# Mutations in a minibinder against a bifunctional enoyl-CoA hydratase/phosphate acetyltransferase

The target is a bifunctional enoyl-CoA hydratase/phosphate acetyltransferase from Nitrososphaerota, possibly a single domain of it.

Target sequence: MKFEEFMIGQVFKSRICIDKDDFNKYLSFARTKNILHENPELALKEGIKSNTLLPGRAIIARAEGEMTRLDIFSNSIMLLYGMDGDPVWNNRHTRFIDEVYAGEELEVEYTISDKKGEENSEKYGILSIDFKINRLRDNKVVIISRRNLYRIKK

Starting binder: MSEEIRRMIAELQGAYEELKEKLRSGELTIREVQAEMDDAIEPYLLSLGYRKSDKKYDKYWDALVAYFDAKFEEVARE

This is the structural model for those sequences.
């Protein structure tokens, strides 16, 4: 789909399950080192139910990857423009609401929240896409990631 | 803080008070009420004509979220 064909308020959905094997592949690829993942006793001491606690960024990355596999995006030329450049420490556009563990079934709702022509490019427009991630077991919102910005070819 | 932001805070007080009571009762966690307050702030800013790609939207969003996040943190420490 080309940039002009997306409409503000469009909603799409995908399913996510990051199992333990996927989680281990993520840790290996990202070179993440966190003793909580290596030490179940320490995780429990810190009030974390299991050493398979998923990093929120891994879940967001998988949500983004699943978005690109939807038919509406699969043939789009898409470049990640970025989130508003805010540091990770700031939670104004991203919220980690509850912990998610490997093997939990999630649903991602993607919403086209804004469209903007890029001032210096007639080839690309900018879409703002909000991710809302629900845990299916209890229908609880566990992650919100707003204003994921993508350049989409016109 | 600017007079504009004070007026916006005043307009959002009803939503804040409802969520504050849910935090005090334990119905919702602090992270949950902060996320739900976002859902009140967003349509309010949109109703004023700002778009999410607008620098003014970002300015007001940042100020309002920071303000109410801090207010919920105060309640959680009670």
């Amino acid at each position: 789909m080309k940039f002009e064909e997306f409409m503000i308020g469009q909603v799409f959905k995908s399913r996510i399950c990051i199992d333990k094997d996927d989680f281990n592949k993520y840790l290996s690829f990202a070179r993440t080192k966190n003793i909580l993942h290596e030490n179940p006793e320490l995780a429990l001491k810190e009030g974390i139910k299991s050493n398979t606690l998923l990093p929120g960024r891994a879940i967001i990355a998988r949500a983004e990857g699943e978005m690109t596999r939807l038919d509406i995006f699969s043939n789009s030329i898409m470049l990640l423009y970025g989130m508003d450049g805010d540091p990770v420490w700031n939670n104004r556009h991203t919220r980690f609401i509850d912990e998610v563990y490997a093997g939990e079934e999630l649903e991602v709702e993607y919403t086209i929240s804004d469209k903007k022509g890029e001032e210096n490019s007639e080839k690309y427009g900018i879409l703002s896409i909000d991710f809302k991630i629900n845990r299916l077991r209890d229908n609880k919102v566990v992650i919100i990631s707003r204003r994921n910005l993508y350049r989409i070819k016109k | 803080m600017s007079e504009e932001i004070r007026r916006m805070i005043a307009e959002l007080q009803g939503a804040y008070e409802e969520l504050k009571e849910k935090l005090r009762s334990g119905e919702l966690t602090i992270r949950e009420v902060q996320a739900e307050m976002d859902d009140a702030i967003e349509p309010y800013l949109l109703s004023l004509g700002y778009r999410k790609s607008d620098k003014k939207y970002d300015k007001y969003w940042d100020a309002l979220v920071a303000y109410f996040d801090a207010k919920f943190e105060e309640v959680a420490r009670e």

All structures and binding changes here are computed predictions, not laboratory measurements.

## R31N/Q34T

In binder helix 2, R31 packs on target I97, hydrogen-bonds to its backbone and forms a salt bridge with target E99. Binder Q34 only grazes target R95. With R31N/Q34T, binding is predicted to go down from that of the starting design, which remains the running best.

N31 keeps only the packing, and T34 remains peripheral. The short, neutral asparagine probably cannot replace arginine's reach and charge.

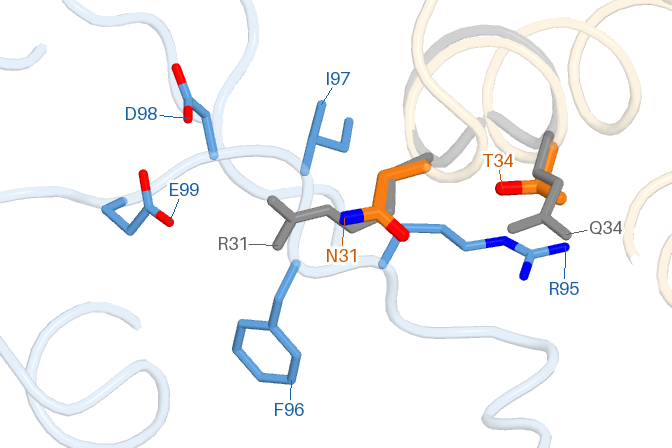
R31N/Q34T near target R95, I97 and E99, with old side chains gray, new ones orange and target residues blue. Here and below, any dashes link polar atoms that lie close in one sampled model; a bond that most other predictions lack is treated as absent in the text.

## E32S/R51Y

Binder E32, in helix 2, pairs with target K140. R51, in the binder loop between helices 2 and 3, pairs with target D114 and hydrogen-bonds to the target K115 backbone. In the E32S/R51Y variant, the modelled hold on the target is weaker.

S32 just brushes target I97, Y51 packs on target K116, and binder S53 loses its hydrogen bonds to target D114. New links from binder K52 to target S113 and binder D54 to target K116 apparently do not compensate.

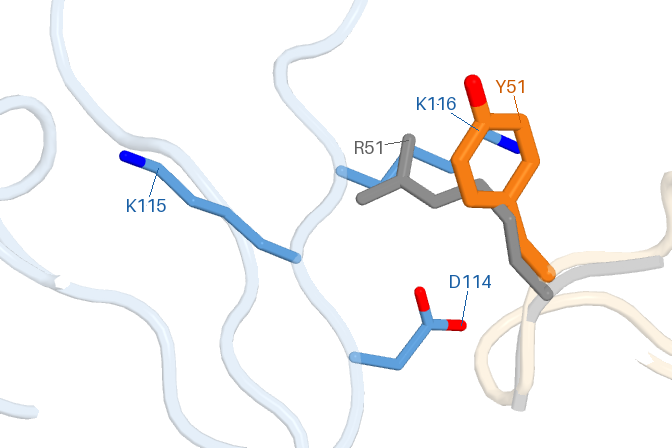
R51Y near target D114, K115 and K116, with the old binder laid onto the new pose.

## A35I/D38G

On binder helix 2, A35 packs on target I97, while D38 packs and forms salt bridges with target R95 and R146. Our calculations indicate that A35I/D38G strongly disfavors complex formation.

No reliable pose emerges. Glycine removes the charge between the target arginines and may loosen the helix, while isoleucine may crowd a space suited to alanine.

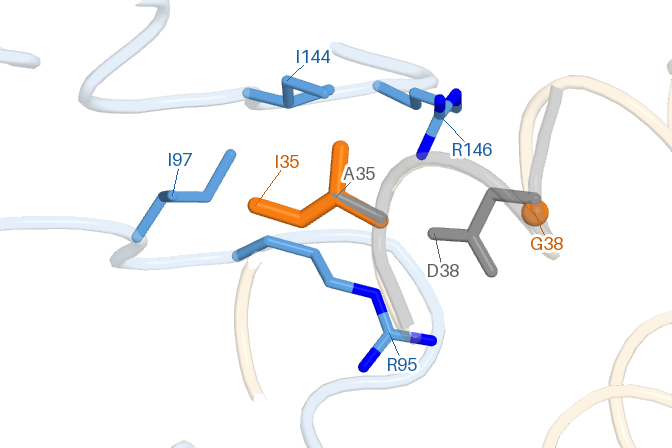
A35I/D38G near target R95, I97, I144 and R146, with the variant laid onto the earlier pose.

## E32K/E42L/R51K

Binder E32 and R51 pair with target K140 and D114, respectively. E42, on binder helix 2, pairs with target R146 but lies near the like-charged target D130. All told, the E32K/E42L/R51K variant is predicted to bind much more weakly.

Its placement is uncertain. K32 would face another positive charge and L42 cannot form a salt bridge, so lost charge complementarity is a plausible cause.

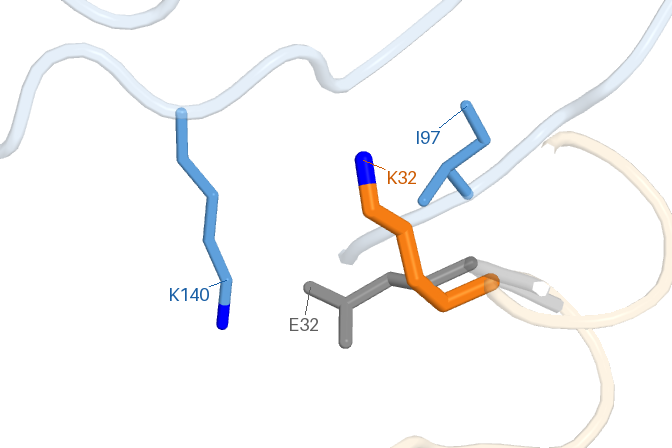
E32K near target I97 and K140.

## R51W/W61G

W61, in binder helix 3, packs on target H93 and R146 and hydrogen-bonds to the target R92 backbone. Binder R51 links the loop to target D114 and K115. The R51W/W61G substitutions reduce predicted affinity.

W51 finds no stable contact, G61 scarcely reaches target R92, and the binder shifts. Binder D38 stops packing on target R146, and binder K52 loses its salt bridge to target D130. Removing the indole and the arginine together probably loosens both regions.

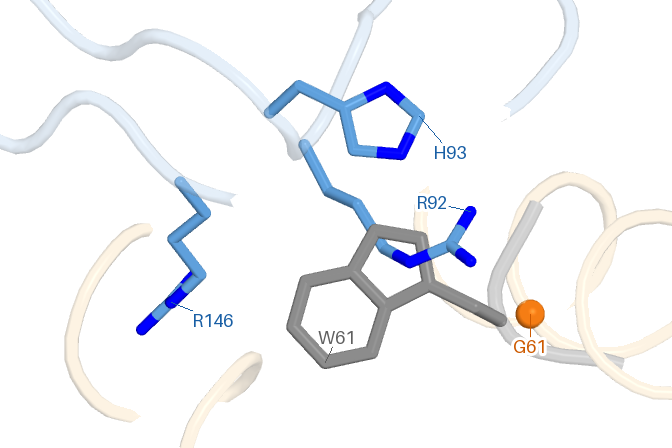
W61G near target R92, H93 and R146.

## Q34M/K52E/W61F

Binder Q34 grazes target R95, and binder W61 contacts target R92, H93 and R146. Binder loop residue K52 packs on target S113 and D114 and pairs with target D130. With Q34M/K52E/W61F, binding is expected to go down.

M34 stays peripheral. E52 gains hydrogen bonds, including to target S113 and S128, but sits near the acidic target D114 and D130. F61, lacking the indole NH, retains only the packing on target H93. Either repulsion or the smaller ring could explain the decline.

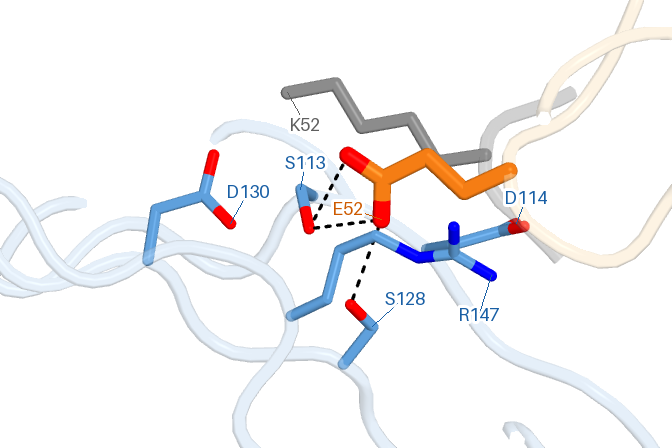
K52E near target S113, D114, S128, D130 and R147.

## R31I/D58K

Binder R31 engages target I97 and E99, and D58, in binder helix 3, pairs with target R147. In the R31I/D58K variant, the predicted hold on the target is far weaker.

The complex cannot be modelled with confidence. Isoleucine cannot pair with target E99, and lysine would probably repel target R147.

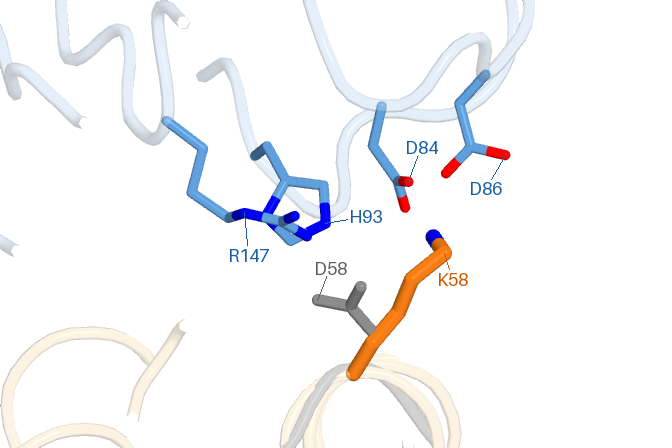
D58K near target D84, D86, H93 and R147, with the variant laid onto the earlier pose.

## K52P/S53L

In the binder loop, K52 contacts target S113, D114 and D130. Binder S53 packs on target K116 and hydrogen-bonds to target D114 through both backbone and side chain. Our calculations indicate that K52P/S53L favors complex formation, and it becomes the running best.

P52 gives up the salt bridge but keeps the packing and adds a backbone hydrogen bond to target R147. L53 retains its backbone bond and packs on target D114, K115, K116, I126, S128 and L149. Binder R51 switches its hydrogen bond to the target S113 backbone. Leucine likely fills a partly hydrophobic patch that serine leaves open, while proline may stiffen the loop.

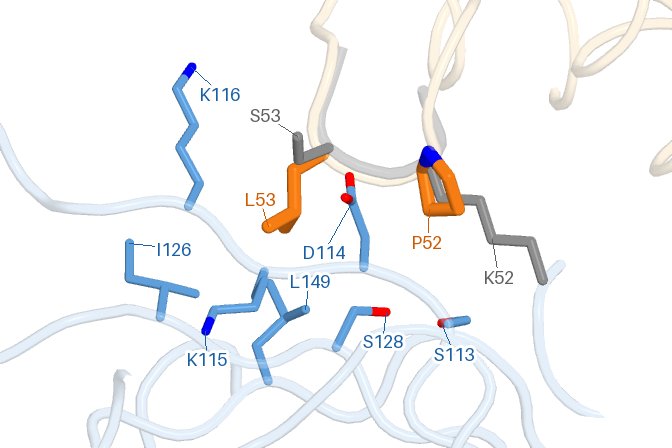
K52P/S53L near target S113, D114, K115, K116, I126, S128 and L149.

## E42N/V65W

Binder E42 pairs with target R146, and V65, in binder helix 3, packs on target R92. All told, the E42N/V65W variant is expected to bind much more weakly than the running best.

No dependable pose results. Asparagine removes a charge partner for target R146, and tryptophan may be too large for the valine's place.

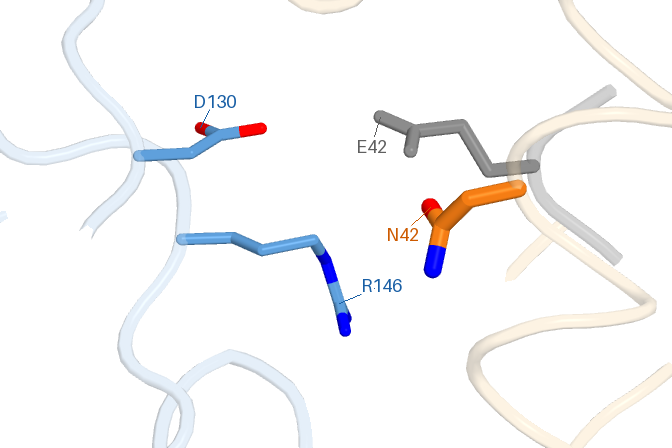
E42N near target D130 and R146.

## E32G/A35L

Binder E32 pairs with target K140, and binder A35 rests on target I97. The E32G/A35L substitutions sharply reduce predicted affinity.

The binder's position is again uncertain. Both variants that enlarge A35 fare poorly, consistent with a tight fit, but each also replaces an acidic helix residue with glycine, which could be responsible instead.

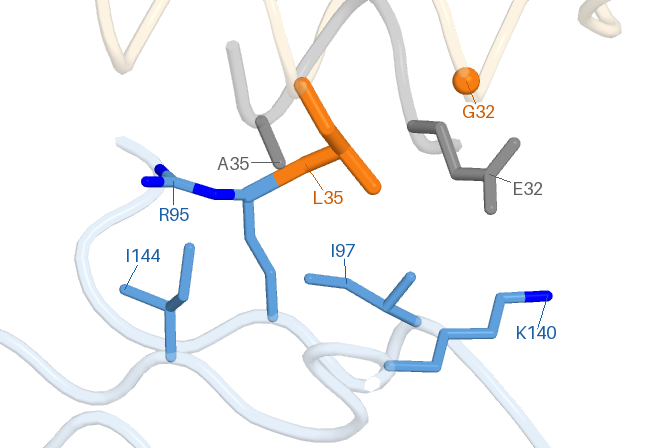
E32G/A35L near target R95, I97, K140 and I144.

## Q34M/D58E

Binder Q34 lies at the edge of target R95, and binder D58 pairs with target R147. With Q34M/D58E, predicted binding goes up, and both mutations join the running best.

M34 remains marginal and E58 keeps the salt bridge, so the contacts do not explain the gain. Glutamate's longer reach may suit the pairing, and both new residues generally favor helices.

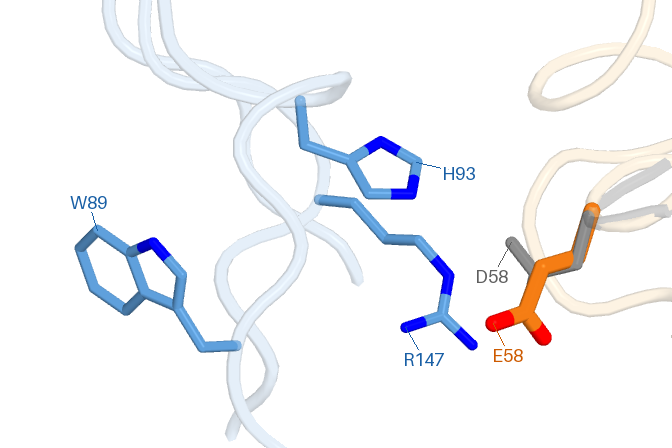
D58E near target W89, H93 and R147.

## V33A/P43K/A66W

V33 and P43, in binder helix 2, make no persistent target contact. A66, in binder helix 3, just reaches target R92. In the V33A/P43K/A66W variant, the computed hold on the target is stronger, making it the running best.

W66 now packs on target R92, while A33 and K43 still lack stable contacts. An indole offers arginine a broad surface, but replacing valine and proline may also steady the helix.

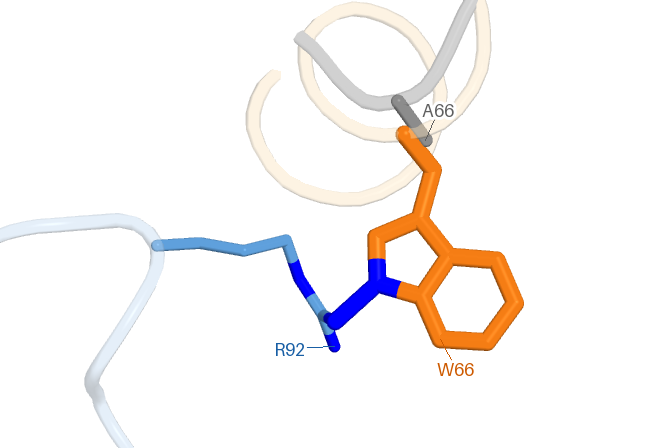
A66W beside target R92.

## S2E/A10E/E74A

Binder S2, near the N terminus, A10 in helix 1 and E74 in helix 3 have no lasting target contacts. Our calculations indicate that S2E/A10E/E74A is roughly neutral toward complex formation, and it is not retained.

The new residues also stay off the interface, which probably explains the tolerance, although binder L53 stops packing on target L149.

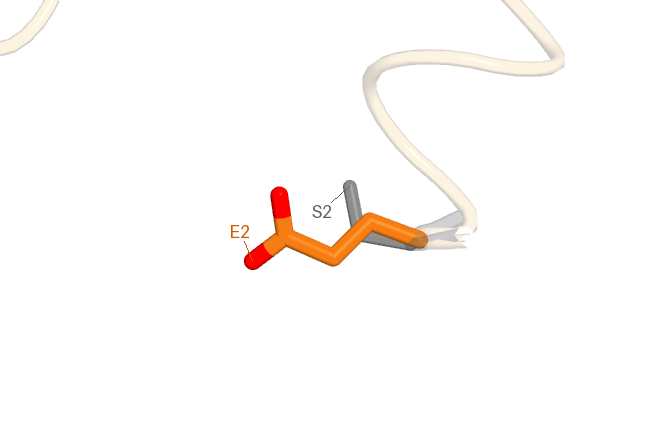
S2E, with no target residue close enough to draw.

## G14P/E78Q

Neither G14, in binder helix 1, nor the binder's C-terminal E78 steadily contacts the target. All told, the G14P/E78Q variant is predicted to bind about as well as the running best, which stands.

Neither replacement gains a contact. Proline usually disrupts helices, so this result need not mean that it is harmless to the fold.

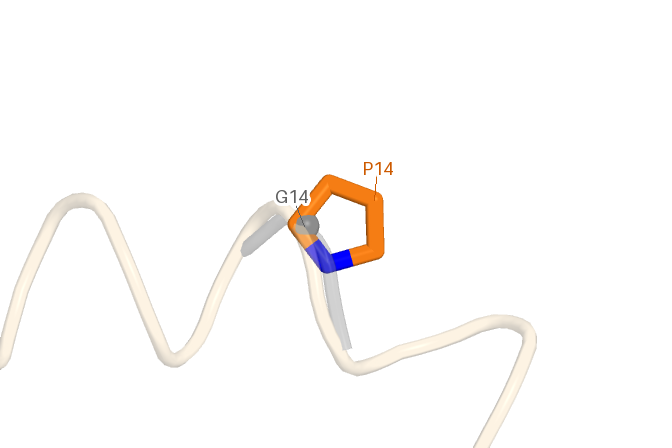
G14P, with no target residue close enough to draw.

## R31K/P52K/W66A

Binder R31 contacts target I97 and E99, binder P52 contacts target S113, D114 and R147, and binder W66 packs on target R92. The R31K/P52K/W66A substitutions reduce modelled affinity.

K31 loses the salt bridge to target E99, and A66 only grazes target R92. K52 regains the pairing with target D130 but approaches the positive target R146. The result fits a preference for arginine, proline and tryptophan at these positions, without separating their contributions.

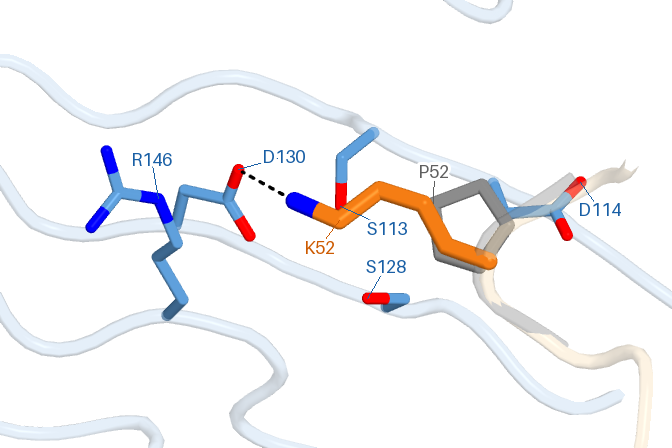
P52K near target S113, D114, S128, D130 and R146.

## R51E/D69N

Binder R51 pairs with target D114 and hydrogen-bonds to the target S113 backbone. D69, in binder helix 3, pairs with target R95. With R51E/D69N, binding is predicted to fall steeply.

E51 puts a negative charge beside target D114, and N69 offers target R95 only a hydrogen bond. Binder D38 also loses its salt bridge to target R146, and binder W61 its bond to target R92. The charge changes probably unsettle the wider interface.

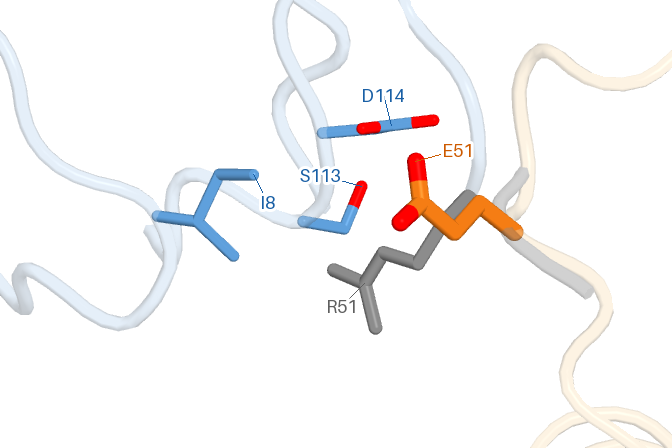
R51E near target I8, S113 and D114.

## Final design

The best design carries V33A/Q34M/P43K/K52P/S53L/D58E/A66W. It is predicted to bind far better than the starting binder, with a confidently modelled interface.

Final binder: MSEEIRRMIAELQGAYEELKEKLRSGELTIREAMAEMDDAIEKYLLSLGYRPLDKKYEKYWDALVWYFDAKFEEVARE

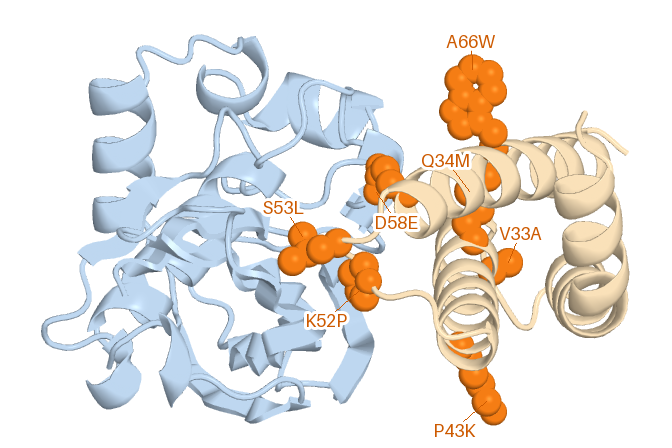
The final complex, with the target pale blue, the binder pale orange and side chains that differ from the start as orange spheres.

## What the predictions favor

The predictions favor acidic binder residues facing the target's basic ones: D38 and D69 for target R95; D38, D39 and E42 for target R146; E58 for target R147; and E32 for target K140. In the final model, binder E58 also hydrogen-bonds to target H93. Arginines at binder positions 31 and 51 complement target E99 and D114.

For packing, the models favor binder P52 and L53 against the target strand around D114, with leucine reaching target I126 and L149. They also favor binder W61 against target H93 and R146, binder V65 and W66 against target R92, and a small residue at binder position 35 against target I97.

The changes to avoid are neutralizing or reversing the paired charges, shrinking binder W61 and, more tentatively, enlarging binder A35 or V65. Every variant combines mutations, so these preferences for individual positions remain inferences.